# Interface chemistry of a minibinder against an HU family protein

The target is an HU family DNA-binding protein from a Candidatus Acetothermia bacterium. The site spans helices, loops and a short stretch of strand, and combines aliphatic side chains with acidic residues and accessible backbone groups.

Target sequence: MNKGEFIDRLSDSANLTKKEARQLLDSVLDLVSDSLQHGEEVKLVGFGKFGVRARRASSRINPQTKKPIQVAAKVVPLFKPGKELKSLVEKNLKVTAKGGVARK

Starting sequence of the 82-residue binder: MRKRLIKKAEKLLKIAGKIAERIKKNNKKMSKESKKIAVAVIKVAMEVAVSAMTRADGTPTTPTLSERVERVLELVLELERS

All structures and changes in binding described here come from computation, not experiment.

In the starting model, binder helix 1 runs along the target helix bearing E20, L24, V28 and D34, while helix 2 reaches from target S13 and A14, past L31, to L44 and V45. Each candidate is built on, and compared with, the running best, initially the starting design. Residues belong to the binder unless assigned to the target.

## Helix 1 and the facing target surface

The L5S/A45W variant is predicted to lose much of its affinity for the target. Beforehand, L5 rests against target D34, and A45 just reaches target L24 and V28. The variant cannot be placed reliably on the target. Tryptophan may crowd the interface, but the loss of leucine could also contribute.

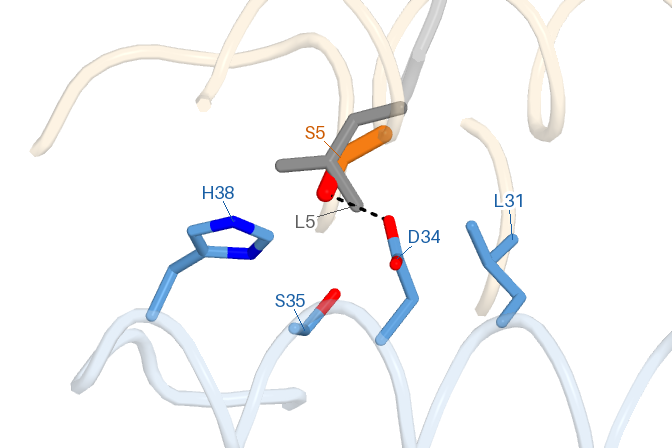
L5S near target L31, D34, S35 and H38, with the old side chain in gray, the new one in orange and target residues in blue. Only one of the repeated predictions is pictured each time, with dashes for its possible hydrogen bonds; only those that persist from model to model count as bonds in the text.

I15N leaves the binder's modelled hold on the target looser. I15 lies against target Q23 and L24, whereas asparagine makes no lasting contact, suggesting that this surface prefers a nonpolar partner.

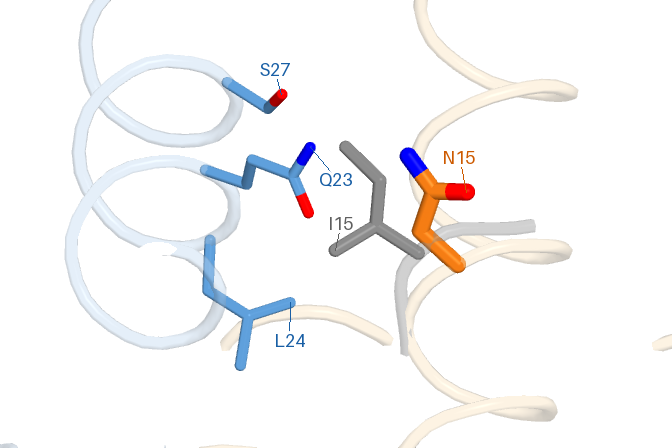
I15N beside target Q23, L24 and S27.

The A9K/L12N/S34H variant appears, in prediction, to bind far less strongly than the running best. Originally, A9 grazes target L31, L12 covers target S27 and V28, and S34 hydrogen-bonds to the backbone of target S13. No dependable complex emerges. Polar groups facing the aliphatic patch are a plausible cause, although no substitution is isolated.

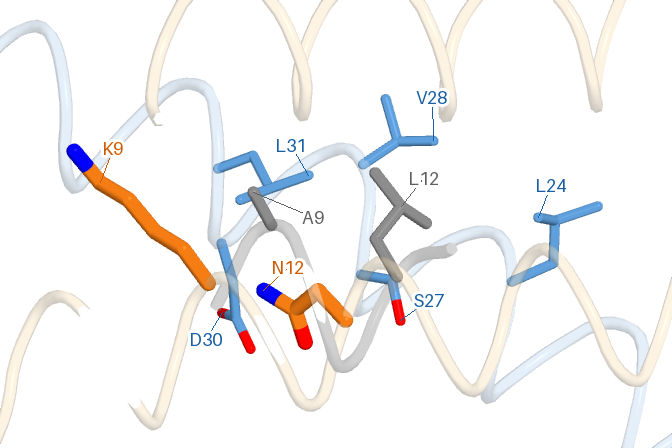
L12N and A9K opposite target L24, S27, V28 and L31.

With I23L, the design is expected to be a better binder than the running best. Isoleucine has no persistent partner, while leucine meets target N15, perhaps because branching farther from the backbone suits the approach to this loop. I23L is carried forward.

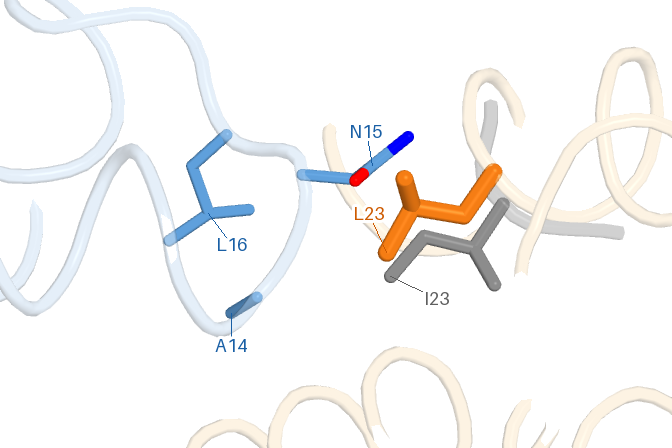
I23L beside target A14, N15 and L16.

## The ends of helix 2 and the surface around target L31

In mutant S34P/A45G/A52V, computed target binding is diminished. Proline loses the serine's hydrogen bond to the backbone of target S13. G45 stays at the fringe of target L24 and V28, and V52 retains the contact with target L31. The missing bond may matter, as may the tendency of proline and glycine to destabilize helices.

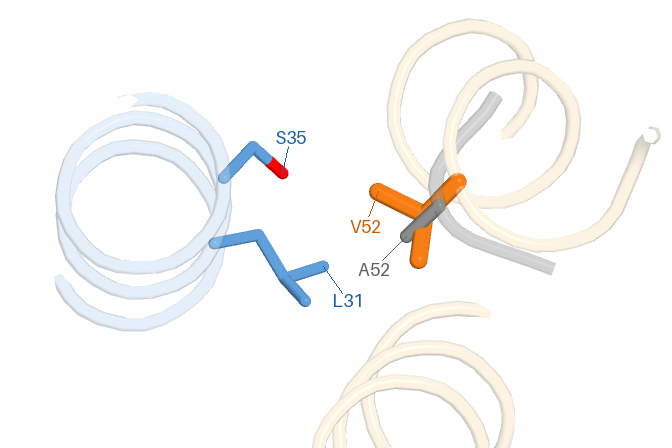
A52V near target L31 and S35.

The K7R/S51Q variant is predicted to gain affinity. Position 7 has no stable target contact with either side chain. S51 only skims target E41 to K43, but Q51 lies against target V42 and hydrogen-bonds to the backbone of target K43. L5, A9 and L12 also settle against target L31, while V41 and A52 lose packing. Glutamine's reach to the strand is the likelier explanation, though it is not tested alone. Both substitutions are kept.

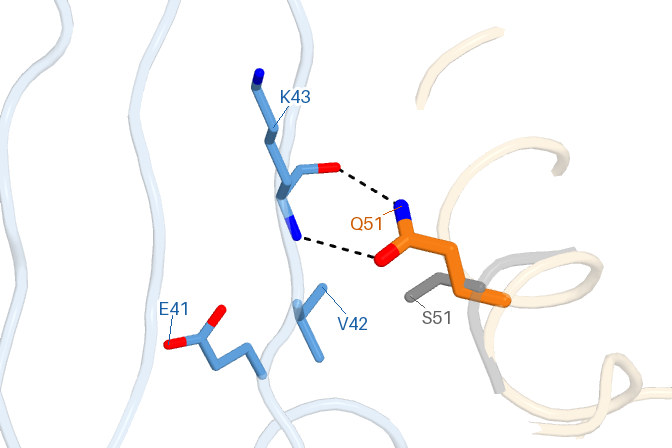
S51Q alongside target E41, V42 and K43.

K8H/S34N/A49I loosens the predicted hold on the target. K8 forms salt bridges with target D30 and D34, whereas histidine offers a hydrogen bond and packing to target D34 alone. N34 preserves the backbone bond to target S13 and touches target N15, and position 49 remains marginal to target L31. Losing a positive charge beside the aspartates probably contributes.

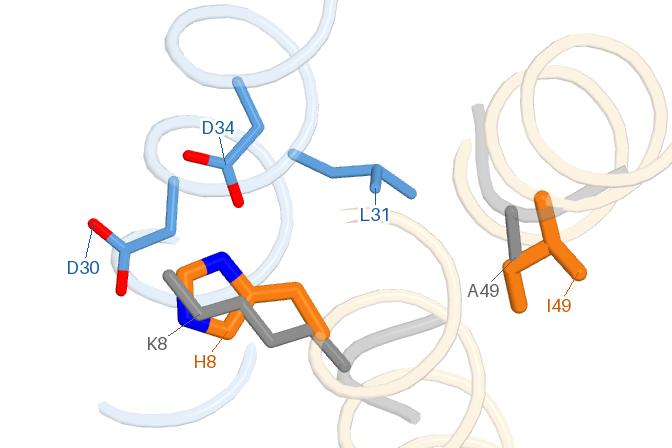
K8H and A49I near target D30, L31 and D34.

The models suggest that L23Y/A38E/A52G binds much less strongly than the running best. In that design, A38 sits against target A14, L23 now only brushes target A14 to L16, and A52 grazes target L31. The variant has no reliable placement, so poor accommodation of a larger, charged residue at position 38 is only one possibility.

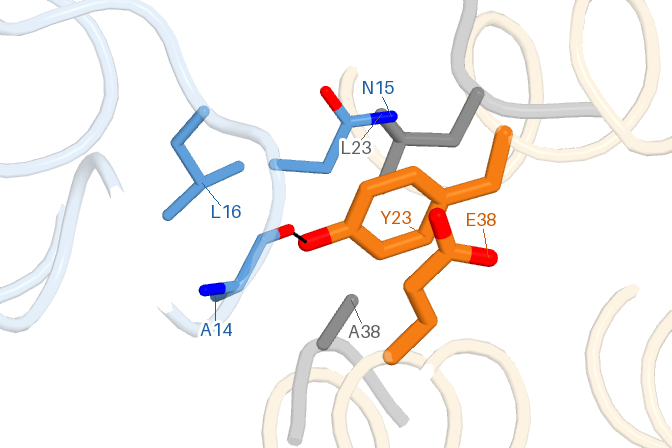
L23Y and A38E beside target A14, N15 and L16.

L5M/S34Q/E78A likely makes a better binder, according to the prediction. Position 5 exchanges target L31 for S35 while keeping target D34. Q34 moves the backbone hydrogen bond from target S13 to D12 and lies against target S13. Position 78, on helix 3, has no steady partner before or after. Longer, flexible side chains may fit the edges of the site better, but their shares cannot be separated. All three substitutions join the running best.

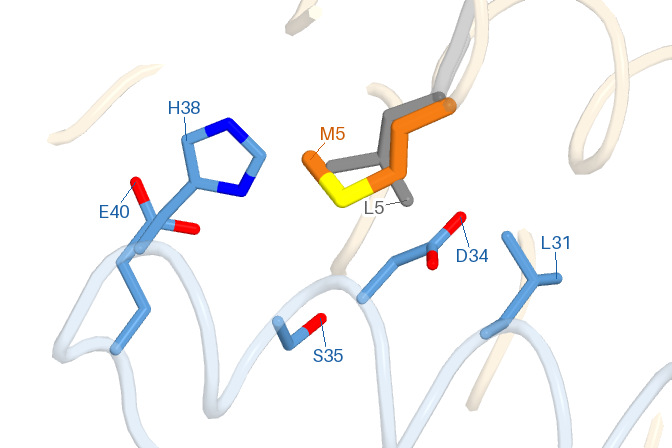
L5M among target L31, D34, S35 and H38.

For mutant L12Q/I37A/E47D, predicted binding is reduced. Q12 keeps leucine's contacts with target S27, V28 and L31 and adds hydrogen bonds to the first two. A37 retains target A14 but loses S13. The shorter D47 gives up packing against target L44 and V45, along with the bond to the latter's backbone. The new hydrogen bonds seemingly fail to repay these losses or the cost of burying an amide.

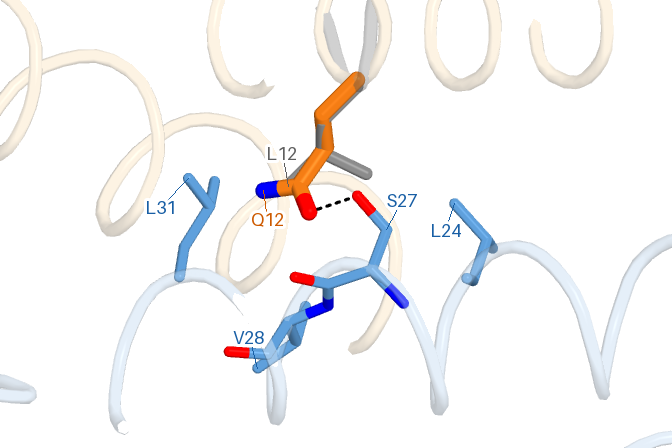
L12Q opposite target L24, S27, V28 and L31.

The A9T variant is expected to keep roughly the affinity of the running best, and is not adopted. Threonine touches target L31 more lightly than alanine does, while K8 gains packing with target D34, and I15 with target Q23 and L24. These shifts may offset one another.

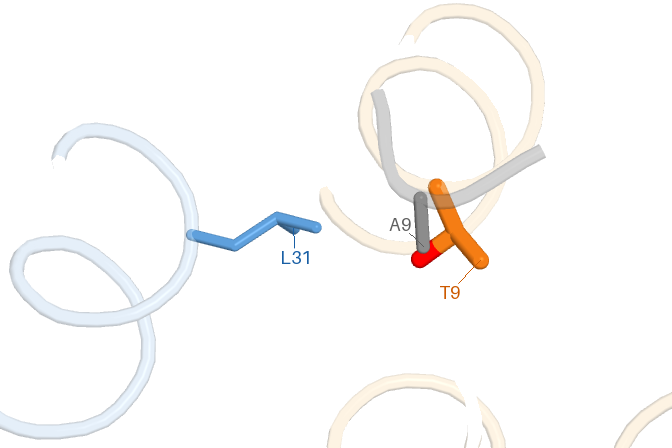
A9T next to target L31.

## The face of helix 2 and its preceding loop

A9V/M30Q/V44T leaves the computed grip on the target weaker. V9 and T44 maintain contact with target L31 and L44, respectively, but Q30 largely loses methionine's packing against target N15. Nearby, Q34 and A38 lose packing against target S13 and A14, so a poorer fit at this end of the site may be responsible.

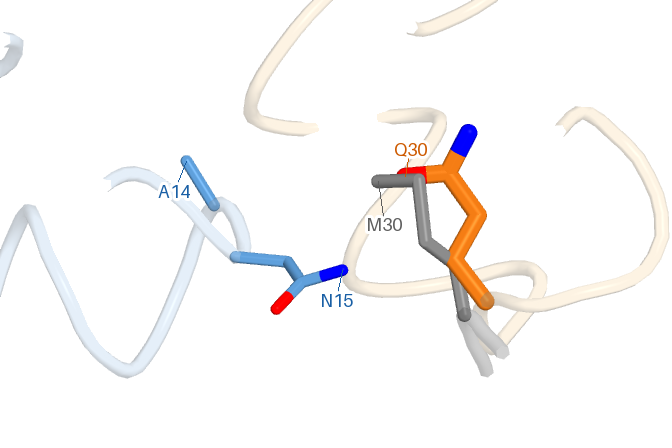
M30Q beside target A14 and N15.

The Q34N/I37A/A38K variant seems, as modelled, to bind far less strongly. N34 loses the backbone bond to target D12, and neither it nor A37 packs against target S13. K38 keeps target A14 and adds packing and a backbone hydrogen bond at target N15, but M30 loses its contact there. Shortening two side chains while enlarging their neighbour plausibly disturbs the local fit.

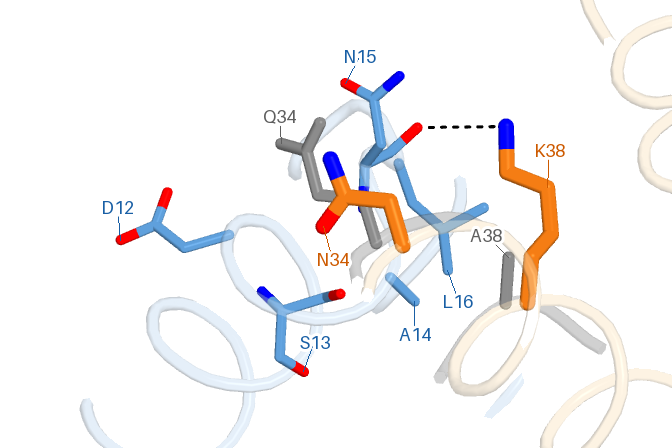
Q34N and A38K along target D12 to L16.

With K8L/A38W, the design is predicted to be a much poorer binder. No trustworthy arrangement is found. Leucine cannot reproduce the salt bridges of K8 to target D30 and D34, and tryptophan may not fit where A38 meets target A14. Either or both could explain the result.

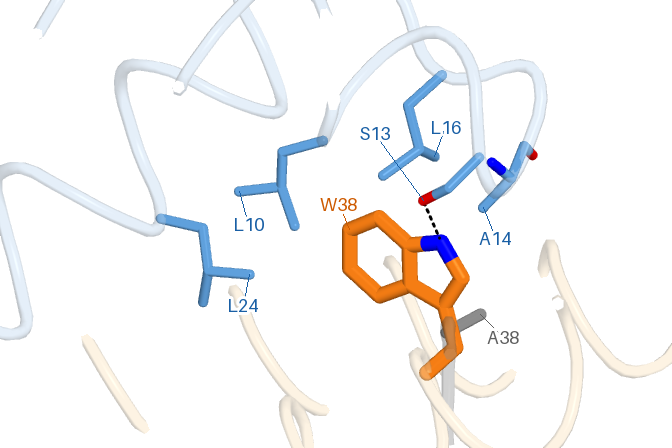
A38W near target L10, S13, A14, L16 and L24.

In mutant V48A, modelled binding is diminished. Valine fits against target V28 and L31, whereas alanine only grazes target L31 and L44, and K8 also loses contact with target L31. As the sole substitution, it gives direct support to the idea that this hydrophobic patch needs more bulk than a methyl group.

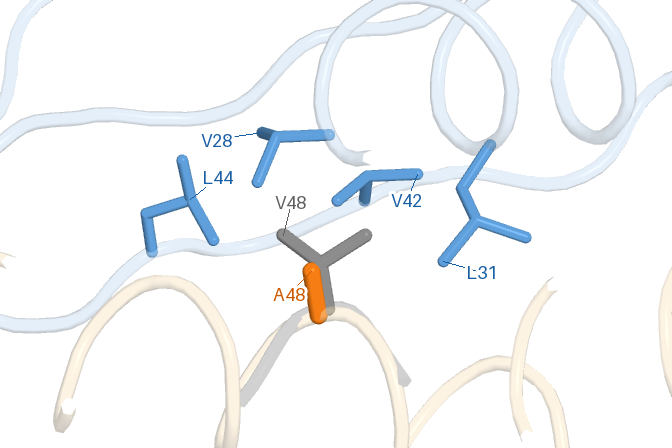
V48A facing target V28, L31, V42 and L44.

The R2N/I37T variant is predicted to retain about the same affinity, and the running best is unchanged. N2 hydrogen-bonds to target H38, which arginine scarcely reaches, while T37 preserves isoleucine's contacts with target S13 and A14. The peripheral bond brings no evident benefit, perhaps because water competes for it.

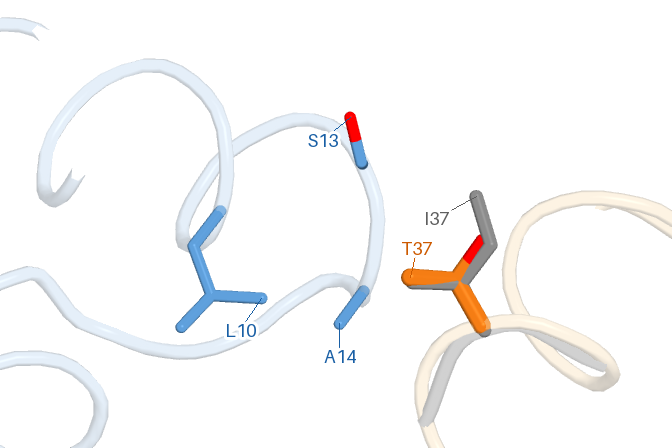
I37T beside target L10, S13 and A14.

Q34Y/A45R/A49I leaves the expected hold far looser. In the running best, Q34 engages target D12 and S13, A45 lies just within reach of target L24 and V28, and A49 skims target L31. The variant yields no credible complex. Together with the earlier A45W candidate, this suggests limited room at position 45, although both carry other substitutions.

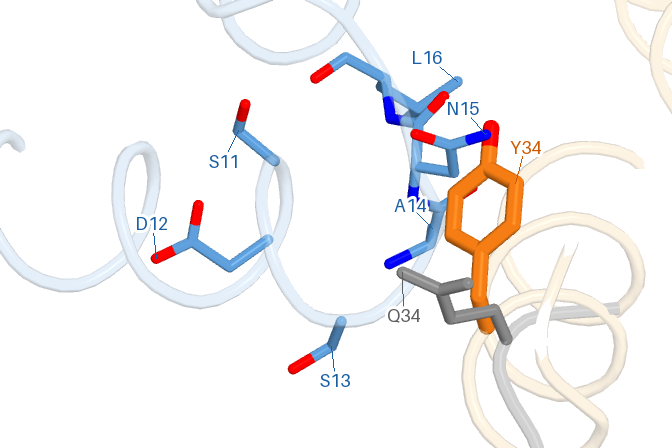
Q34Y near target S11 to L16, with the variant superimposed on the earlier design's pose.

The V41Y/Q51D variant appears in the computation to bind much less strongly. Where valine lightly touches target L10 and L24, tyrosine contacts target L10, L16, L24 and L25 and hydrogen-bonds to the backbone of target A21 and L25. D51, however, loses glutamine's packing against target V42 and its bond to target K43, and M5 and A9 also lose contacts. Aspartate may be too short and be repelled by target E41, or tyrosine may shift the binder despite its added contacts.

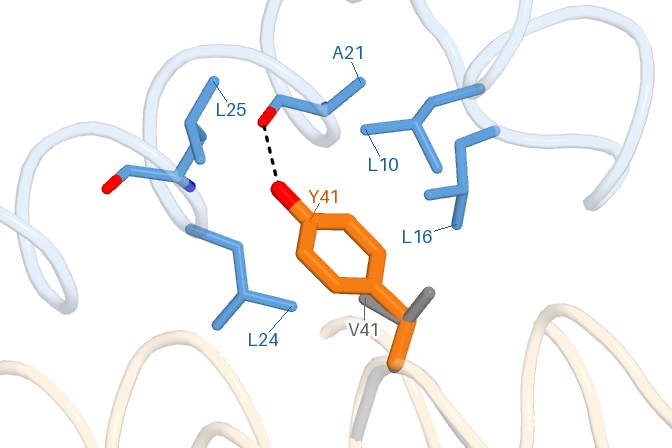
V41Y among target L10, L16, A21, L24 and L25.

I37T alone gives a binder predicted to be on par with the running best, and is not retained. Threonine contacts target S13 and A14 as isoleucine does, suggesting that a smaller β-branched side chain suffices. This also implies that R2N contributes little in the earlier pairing.

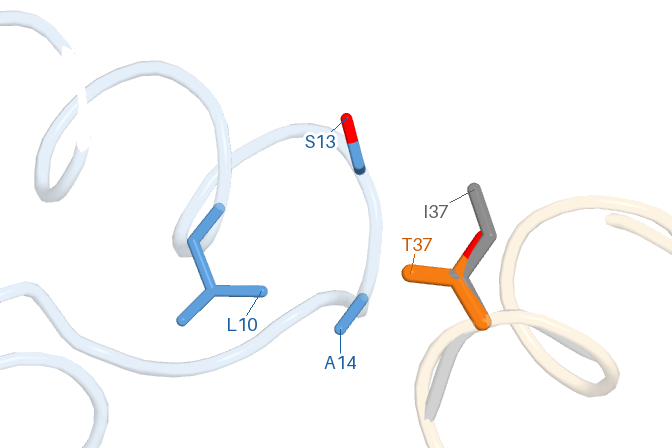
I37T with target L10, S13 and A14.

## The complete interface

The overall best design carries L5M, K7R, I23L, S34Q, S51Q and E78A. It is predicted to bind far better than the starting design, and its interface is modelled with confidence.

Final sequence: MRKRMIRKAEKLLKIAGKIAERLKKNNKKMSKEQKKIAVAVIKVAMEVAVQAMTRADGTPTTPTLSERVERVLELVLALERS

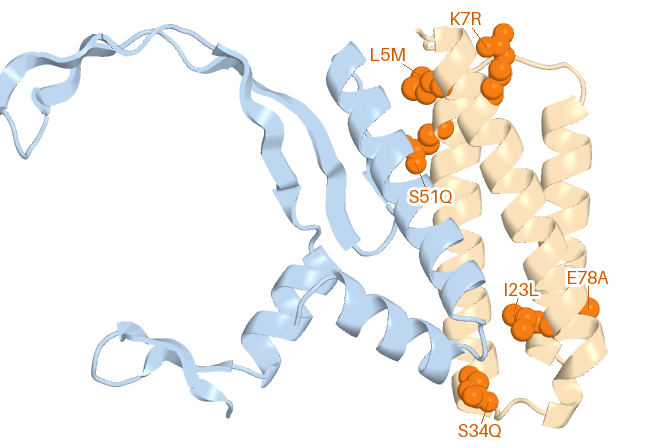
The final complex, with the target in pale blue, the binder in pale orange and side chains that differ from the start as orange spheres.

The predictions favor a nonpolar centre, with L12 and V48 covering target V28 and L31, and isoleucine rather than asparagine at position 15, near target L24. Around it, they favor a positive K8 beside target D30 and D34, and side chains long enough to hydrogen-bond to the target backbone: Q34 to target D12, E47 to target V45 and Q51 to target K43. Near target N15, leucine is preferred to isoleucine at position 23, and M30 supplies packing. I19 and the salt-bridging R22 engage target E20 but are never varied.

Threonine is tolerated at positions 9 and 37, while positions 38 and 45 appear best left as alanine. The models disfavor bulk at those two alanines, a smaller residue at 48, polar residues at 12 and 15, loss of charge at 8, and shortening at 47 or 51. Of these cautions, only those at 15 and 48 rest on single substitutions; the rest are inferred from combinations.